# Designing a minibinder for a ParB-like nuclease

The target was a ParB-like nuclease: MAVKWLDEPETHDYDAAAAYLSMLAENDSVDGTVASLKAAKPVFRKAKDILRAADLKLLPETNAHVRSDLAKISDGKKLSPILLVRGSAVGGFPLQIADGYHRVCASYLTDENTDIPCHLVSWQ

The starting binder was: MSEEERAAAERARLSPQKVEELREARRAVKETGSPEARRYYYQLAQIVHAEYPEAFEAKYKEVHQ

In silico complex, binder last:
Amino acid sequence: MAVKWLDEPETHDYDAAAAYLSMLAENDSVDGTVASLKAAKPVFRKAKDILRAADLKLLPETNAHVRSDLAKISDGKKLSPILLVRGSAVGGFPLQIADGYHRVCASYLTDENTDIPCHLVSWQ
Amino acid sequence: MSEEERAAAERARLSPQKVEELREARRAVKETGSPEARRYYYQLAQIVHAEYPEAFEAKYKEVHQ
């Protein structure tokens, strides 16, 4: 079974990313970064590479949010592309999955070789 | 389980102590500016948000609406 993806994130995905990023940075930087995410063209990444760059574990199918995304995949529904913000080797912090961590996990559990559409930007 | 019920369950599991840990880690970043403080805070933030995504997103909407 192949995971199906929307061509573009939805408004609520950007709102979720803003909510997460506001934990990390001031409003001007969050607003600029979200604007950059909206303007980005998709790139494609493997779930394993995303999780490794983010220093995050693969969440199991027993996680309620992962299970919800797996149900969407099973129903043939499209998932939103993943919103990513680059980390910094100099700054010592990892890639940020601003929105879609559970979708990345669900995609991996379905087919680990899926090319996942992402909007990947640098902090503004 | 409904989305509202999941958010409520997450809020019930999110301790005030964990929230304070996040605030203190962020304060350390502001005060020191060190890469080590940033690494710790960013990692803690990702872990906490991954465990309680709906509670944090709901709180953000409440404050910013």

All structures and binding changes here were predicted by a computational model, not measured.

## The central helix and its neighbours

The first mutant had leucine in place of the binder's Ala45, which grazed target Tyr20, Met23 and Leu24. The model suggested that this hindered recognition, so the starting sequence remained the working design. No reliable bound structure emerged to show why.

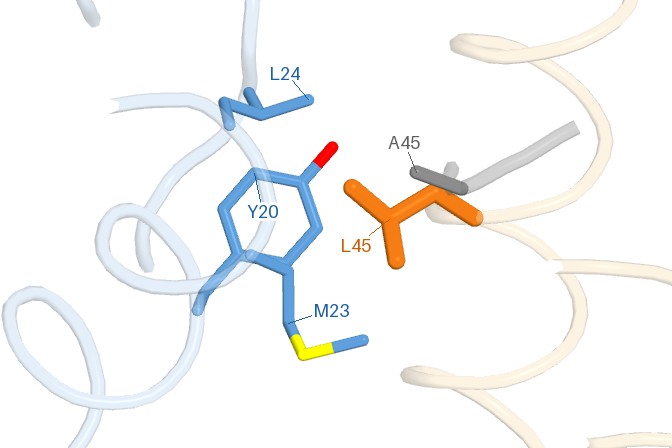
Leucine (orange) in place of Ala45 (gray), with target Tyr20, Met23 and Leu24 (blue). In every panel, a dashed line is a polar contact in that particular model; the text follows the consensus of the predictions, so the two can differ.

Next came arginine in place of Lys30, phenylalanine in place of Tyr42 and leucine in place of Lys59. Tyr42 lay against target Leu24, Phe93, Gln96 and Trp123; Lys30 grazed target Glu26, and Lys59 had no steady partner. The substitutions strengthened the predicted association and were kept. Phe42 retained those contacts, Arg30 and Leu59 made none, and binder Phe56 gained target Tyr20. Losing the hydroxyl may have suited this largely hydrophobic patch, but no substitution was tested alone.

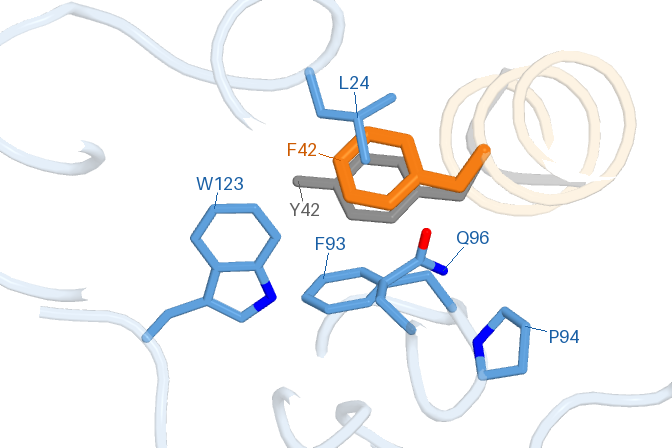
Phenylalanine in place of Tyr42, with target Leu24, Phe93 and Trp123.

Another mutant combined glutamate in place of Arg39, tryptophan in place of Gln46 and glutamine in place of Ala50. Arg39 had a salt bridge to target Asp55, Gln46 touched target Tyr20, Leu56 and Ile97, and Ala50 met target Tyr101 and His102. Carrying all three, the binder was predicted to bind far worse than the working design. It could not be placed reliably, perhaps because the larger side chains crowded the interface.

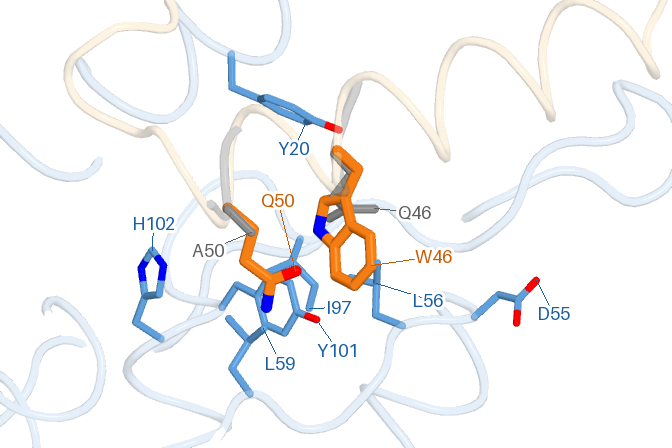
Tryptophan in place of Gln46 and glutamine in place of Ala50, overlaid on the earlier pose, with target Tyr20, Leu56 and Tyr101.

Glutamate in place of Arg39, which also rested on target Gly92 and Phe93, was then tried alone. It weakened predicted binding and left the pose uncertain. The reversed charge probably repelled target Asp55.

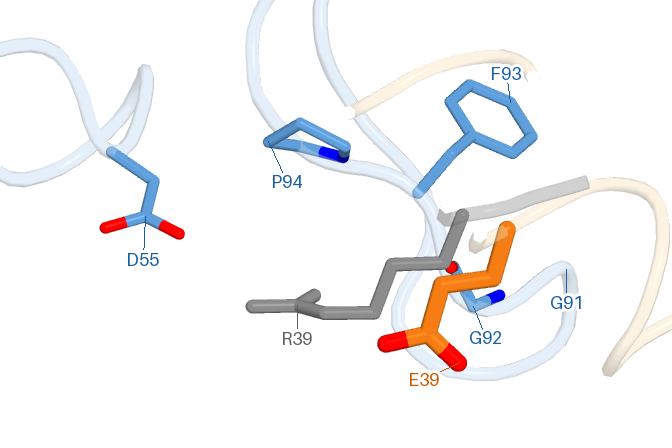
Glutamate in place of Arg39, with target Asp55, Gly92 and Phe93.

Threonine in place of Glu10 came with methionine in place of Phe42 and tyrosine in place of Phe56. Glu10 hydrogen-bonded to target His65, Phe42 covered the patch around target Phe93, and Phe56 touched target Tyr20 and Met23. Per the model, binding moved sharply downward. With no dependable pose, the loss could not be traced to one substitution.

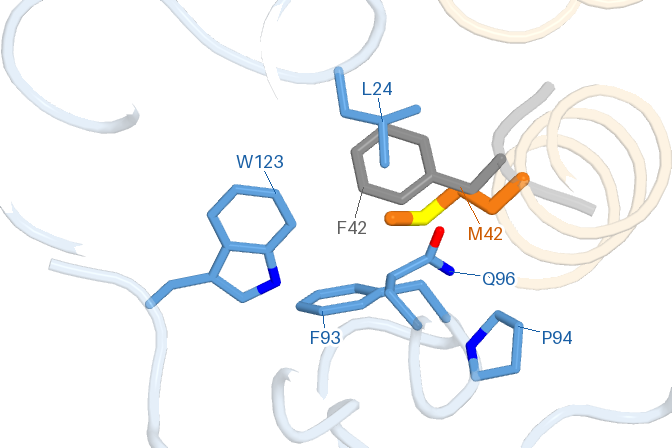
Methionine in place of Phe42, with target Leu24, Phe93 and Trp123.

## The target loop at Asp55 and Leu56

Asparagine in place of Gln43 shortened a side chain that hydrogen-bonded to target Asp55 and touched target Pro94. Predicted binding went up greatly, and this became the working design. Asn43 bonded to the backbone of target Asp55, plausibly a firmer anchor than a mobile side chain.

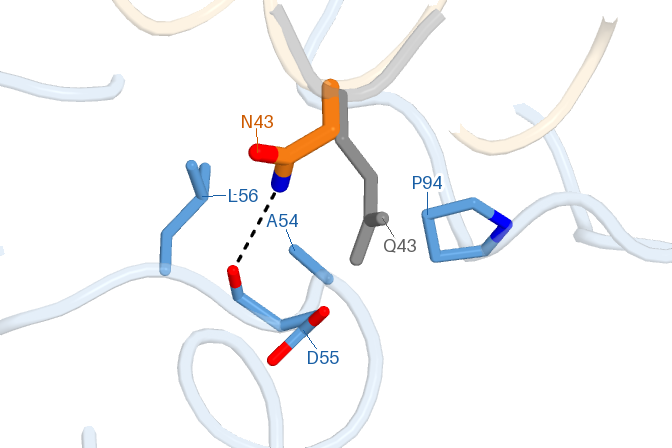
Asparagine in place of Gln43, with target Asp55 and Pro94.

The next mutant had glutamate in place of Ile47, which brushed target Leu56. The model suggested that this severely hindered recognition. Glu47 found no steady partner, and binder Arg38, Arg39 and Asn43 lost hydrogen bonds to the target backbone. A charge beside that leucine may have displaced the helix.

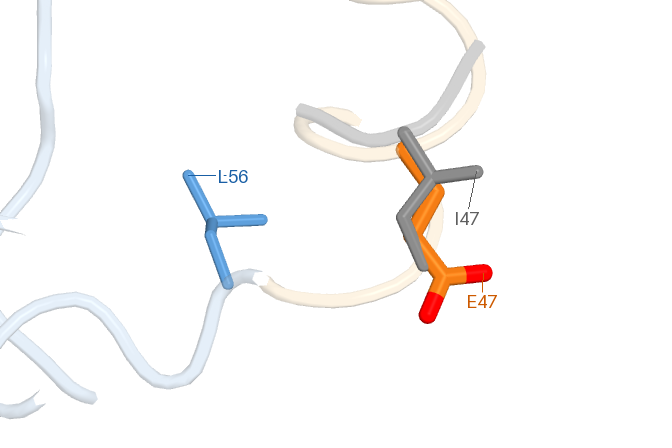
Glutamate in place of Ile47, with target Leu56.

## The binder's outer surface

Alanine in place of Lys61 trimmed a residue with no lasting target contact. It strengthened the predicted association and was carried forward. Ala61 also stayed clear, while binder Glu57 gained target Ala19 and binder Tyr60 left target Met23. The benefit was probably indirect, perhaps through alanine's preference for helices.

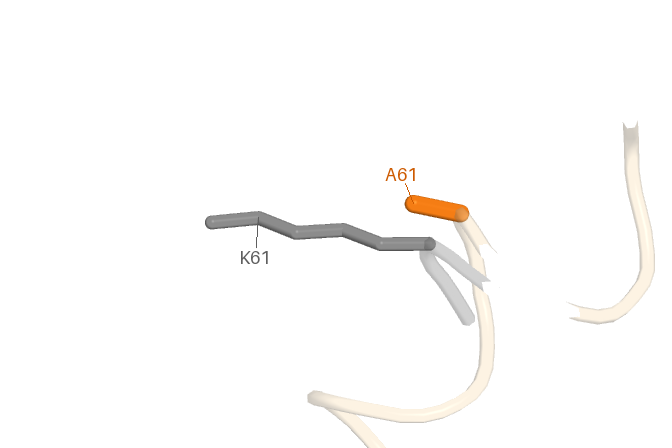
Alanine in place of Lys61, with no target residue nearby.

Leucine in place of Lys18 changed another residue without a steady partner. This binder was expected to bind much like the working design and was not kept. Leu18 likewise stayed off the target, which likely explained the result.

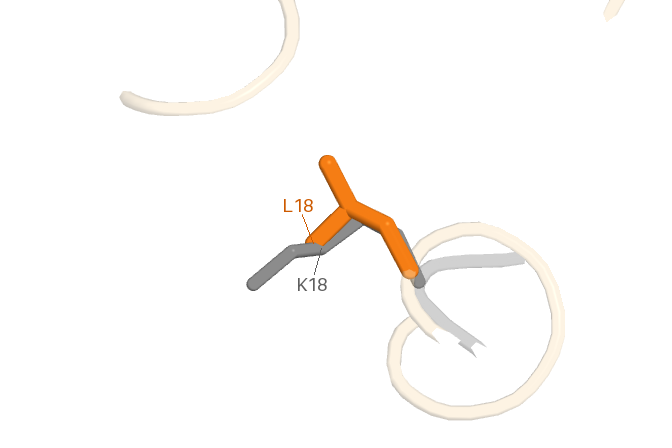
Leucine in place of Lys18, with no target residue nearby.

## The target helix at Tyr20 and its surroundings

Leucine in place of Ala45 was tried on the current working design, where the alanine skimmed target Tyr20 and Leu24. It greatly weakened predicted binding. Leu45 packed against target Leu24, but binder Arg38 left target Phe93, binder Arg39 lost its salt bridge, and binder Gln46 lost its hydrogen bond to target Tyr20. In this sequence, the added bulk apparently disturbed its neighbours.

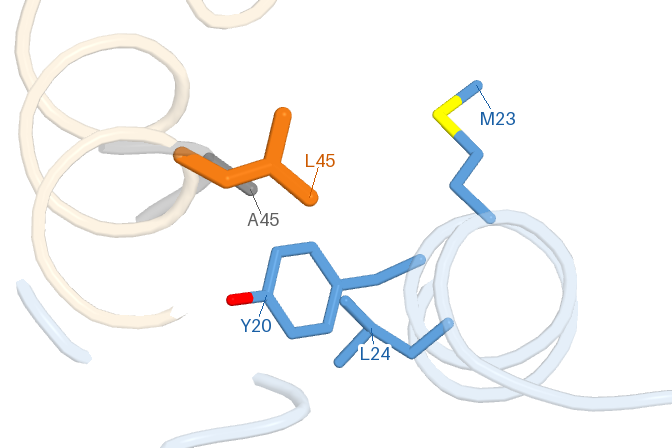
Leucine in place of Ala45, with target Tyr20, Met23 and Leu24.

Asparagine in place of His64 removed a ring that rested on target Met23. Modelled binding moved steeply downward. Asn64 made no stable contact, and although binder Tyr60 gained contacts, binder Asn43 lost its backbone anchor. The histidine may have helped hold the whole binder in position.

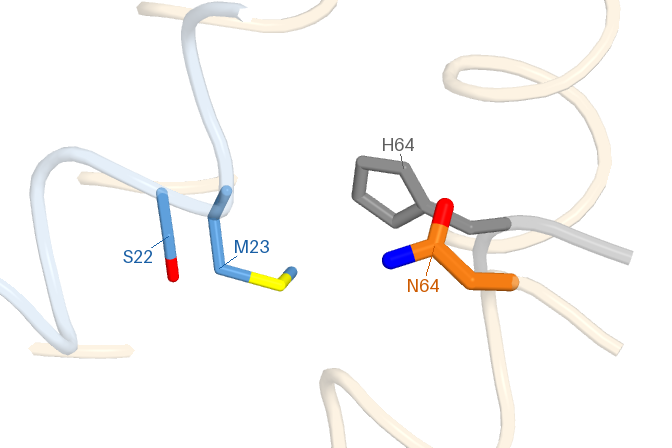
Asparagine in place of His64, with target Ser22 and Met23.

Leucine in place of Ala45 was then paired with glutamate in place of Ile47; the old residues lightly touched target Tyr20, Leu24 and Leu56. Predicted binding went far down. Leu45 packed against target Tyr20, Met23 and Leu24, but Glu47 had no partner and binder Asn43 lost its anchor. This resembled the mutant with glutamate alone, though either substitution could have contributed.

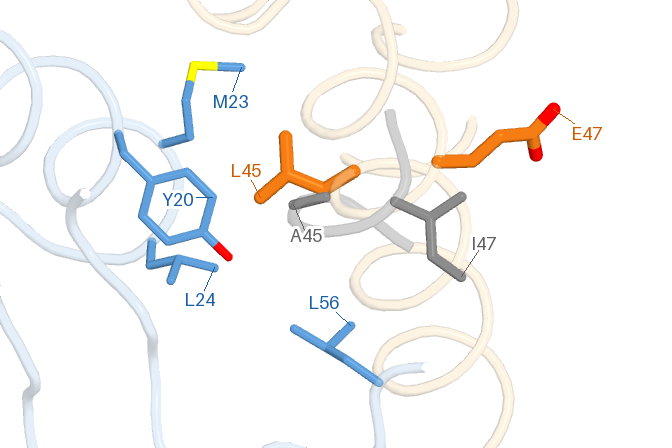
Leucine in place of Ala45 and glutamate in place of Ile47, with target Tyr20, Met23, Leu24 and Leu56.

Next came leucine in place of Phe42, valine in place of Gln46 and arginine in place of Leu59. Phe42 covered the patch around target Phe93, Gln46 hydrogen-bonded to target Tyr20 and the Ile97 backbone, and Leu59 grazed target Met23. The model suggested far poorer recognition and gave no trustworthy pose. Valine's lack of a hydrogen-bonding side chain was one possible cause.

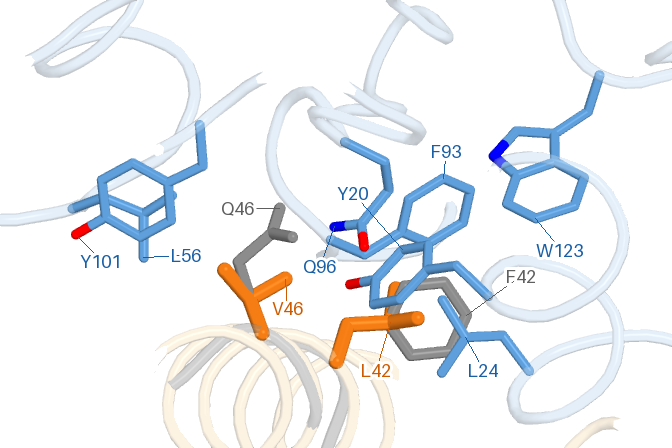
Valine in place of Gln46 and leucine in place of Phe42, overlaid on the earlier pose, with target Tyr20, Leu56 and Phe93.

Another mutant had tyrosine in place of Phe42, histidine in place of Asn43 and histidine in place of Tyr60. The old residues met the target's Phe93 patch, Asp55 backbone and Ser22, respectively. The predicted association was essentially unaltered, and the working design stood. Tyr42 kept most of the patch, His43 kept the anchor, and His60 bonded to the target's Ser22 backbone. The main interactions seemed preserved, though opposing effects could have cancelled.

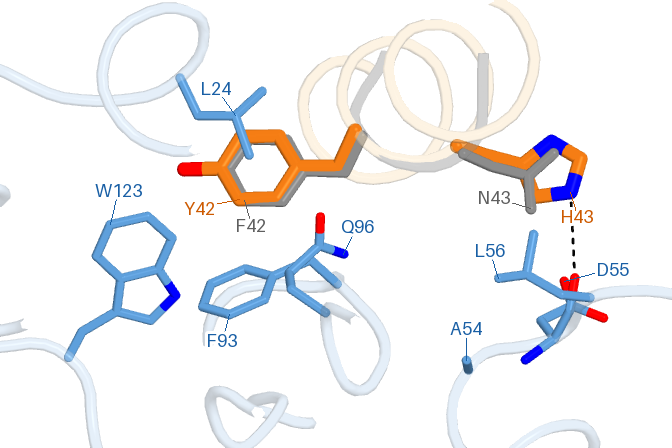
Tyrosine in place of Phe42 and histidine in place of Asn43, with target Leu24, Asp55 and Phe93.

Lysine in place of His49 altered a residue lying against target Tyr20. The mutant was predicted to bind about as well as the working design and was set aside. Lys49 kept that contact and bonded to the target's Ala98 backbone, a gain perhaps offset by lost packing at binder Arg39 and Gln46.

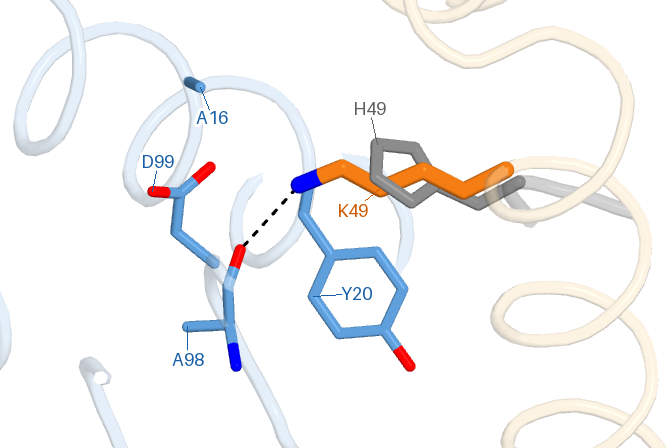
Lysine in place of His49, with target Tyr20 and Ala98.

Alanine in place of Pro16, which had no steady target contact, accompanied leucine in place of Ala45, which skimmed target Tyr20 and Leu24. The pair strengthened predicted binding and was kept. Leu45 packed against target Tyr20, Met23 and Leu24, and binder Ile47 against target Leu56 and Lys57, although binder Glu10 lost target His65. Leucine alone had scored far worse in the same background, so Ala16 made the difference without touching the target. Replacing the rigid proline may have let the helices adjust around the leucine.

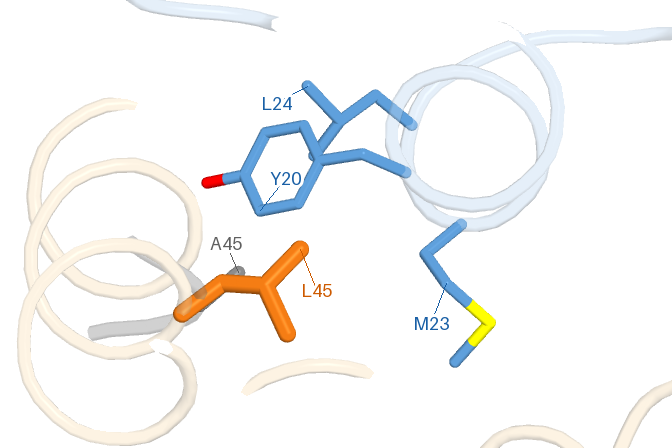
Leucine in place of Ala45, with target Tyr20, Met23 and Leu24.

Asparagine in place of Phe56 removed a ring lying on target Tyr20 and Met23. Per the model, binding moved far downward. Asn56 only brushed target Met23, and binder Gln46 and Ile47 slipped off target Ile97 and Leu56. A small polar amide probably could not cover this hydrophobic surface.

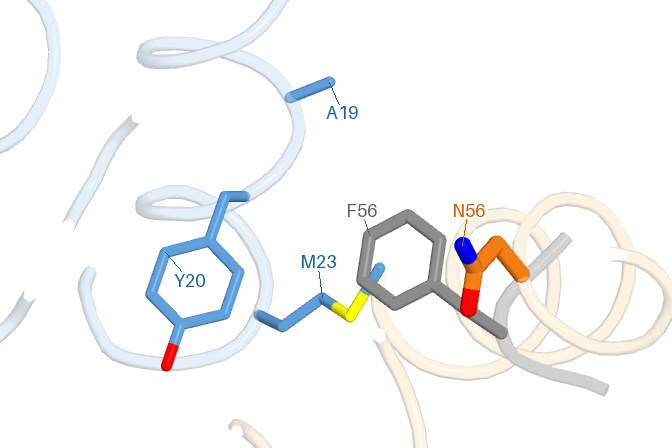
Asparagine in place of Phe56, with target Ala19, Tyr20 and Met23.

## The whole interface

The best design, predicted to bind far better than the start, carried Ala16, Arg30, Phe42, Asn43, Leu45, Leu59 and Ala61: MSEEERAAAERARLSAQKVEELREARRAVRETGSPEARRYYFNLLQIVHAEYPEAFEALYAEVHQ

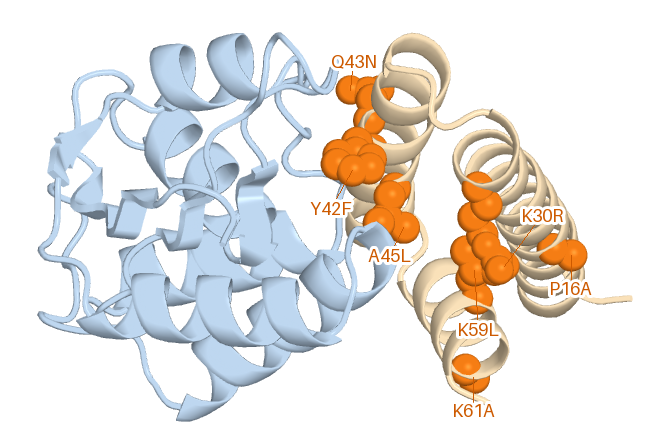
The final complex, with the target pale blue, the binder pale orange and the substituted side chains as orange spheres.

The predictions favored hydrophobic cover for target Tyr20, Met23, Leu24 and Phe93, supplied by aromatic rings at binder positions 41, 42 and 56. Leucine at 45 helped only alongside alanine at 16. They also favored hydrogen bonds to the target backbone, from binder Asn43 to target Asp55 and from binder Gln46 to target Ile97, along with histidine at binder position 64 and alanine at 61. Position 49 accepted histidine or lysine.

The predictions disfavored glutamate at binder positions 39 and 47, beside target Asp55 and Leu56, and asparagine in place of the rings at 56 and 64. Replacing binder Gln46 also looked risky, although it was only tested in combinations.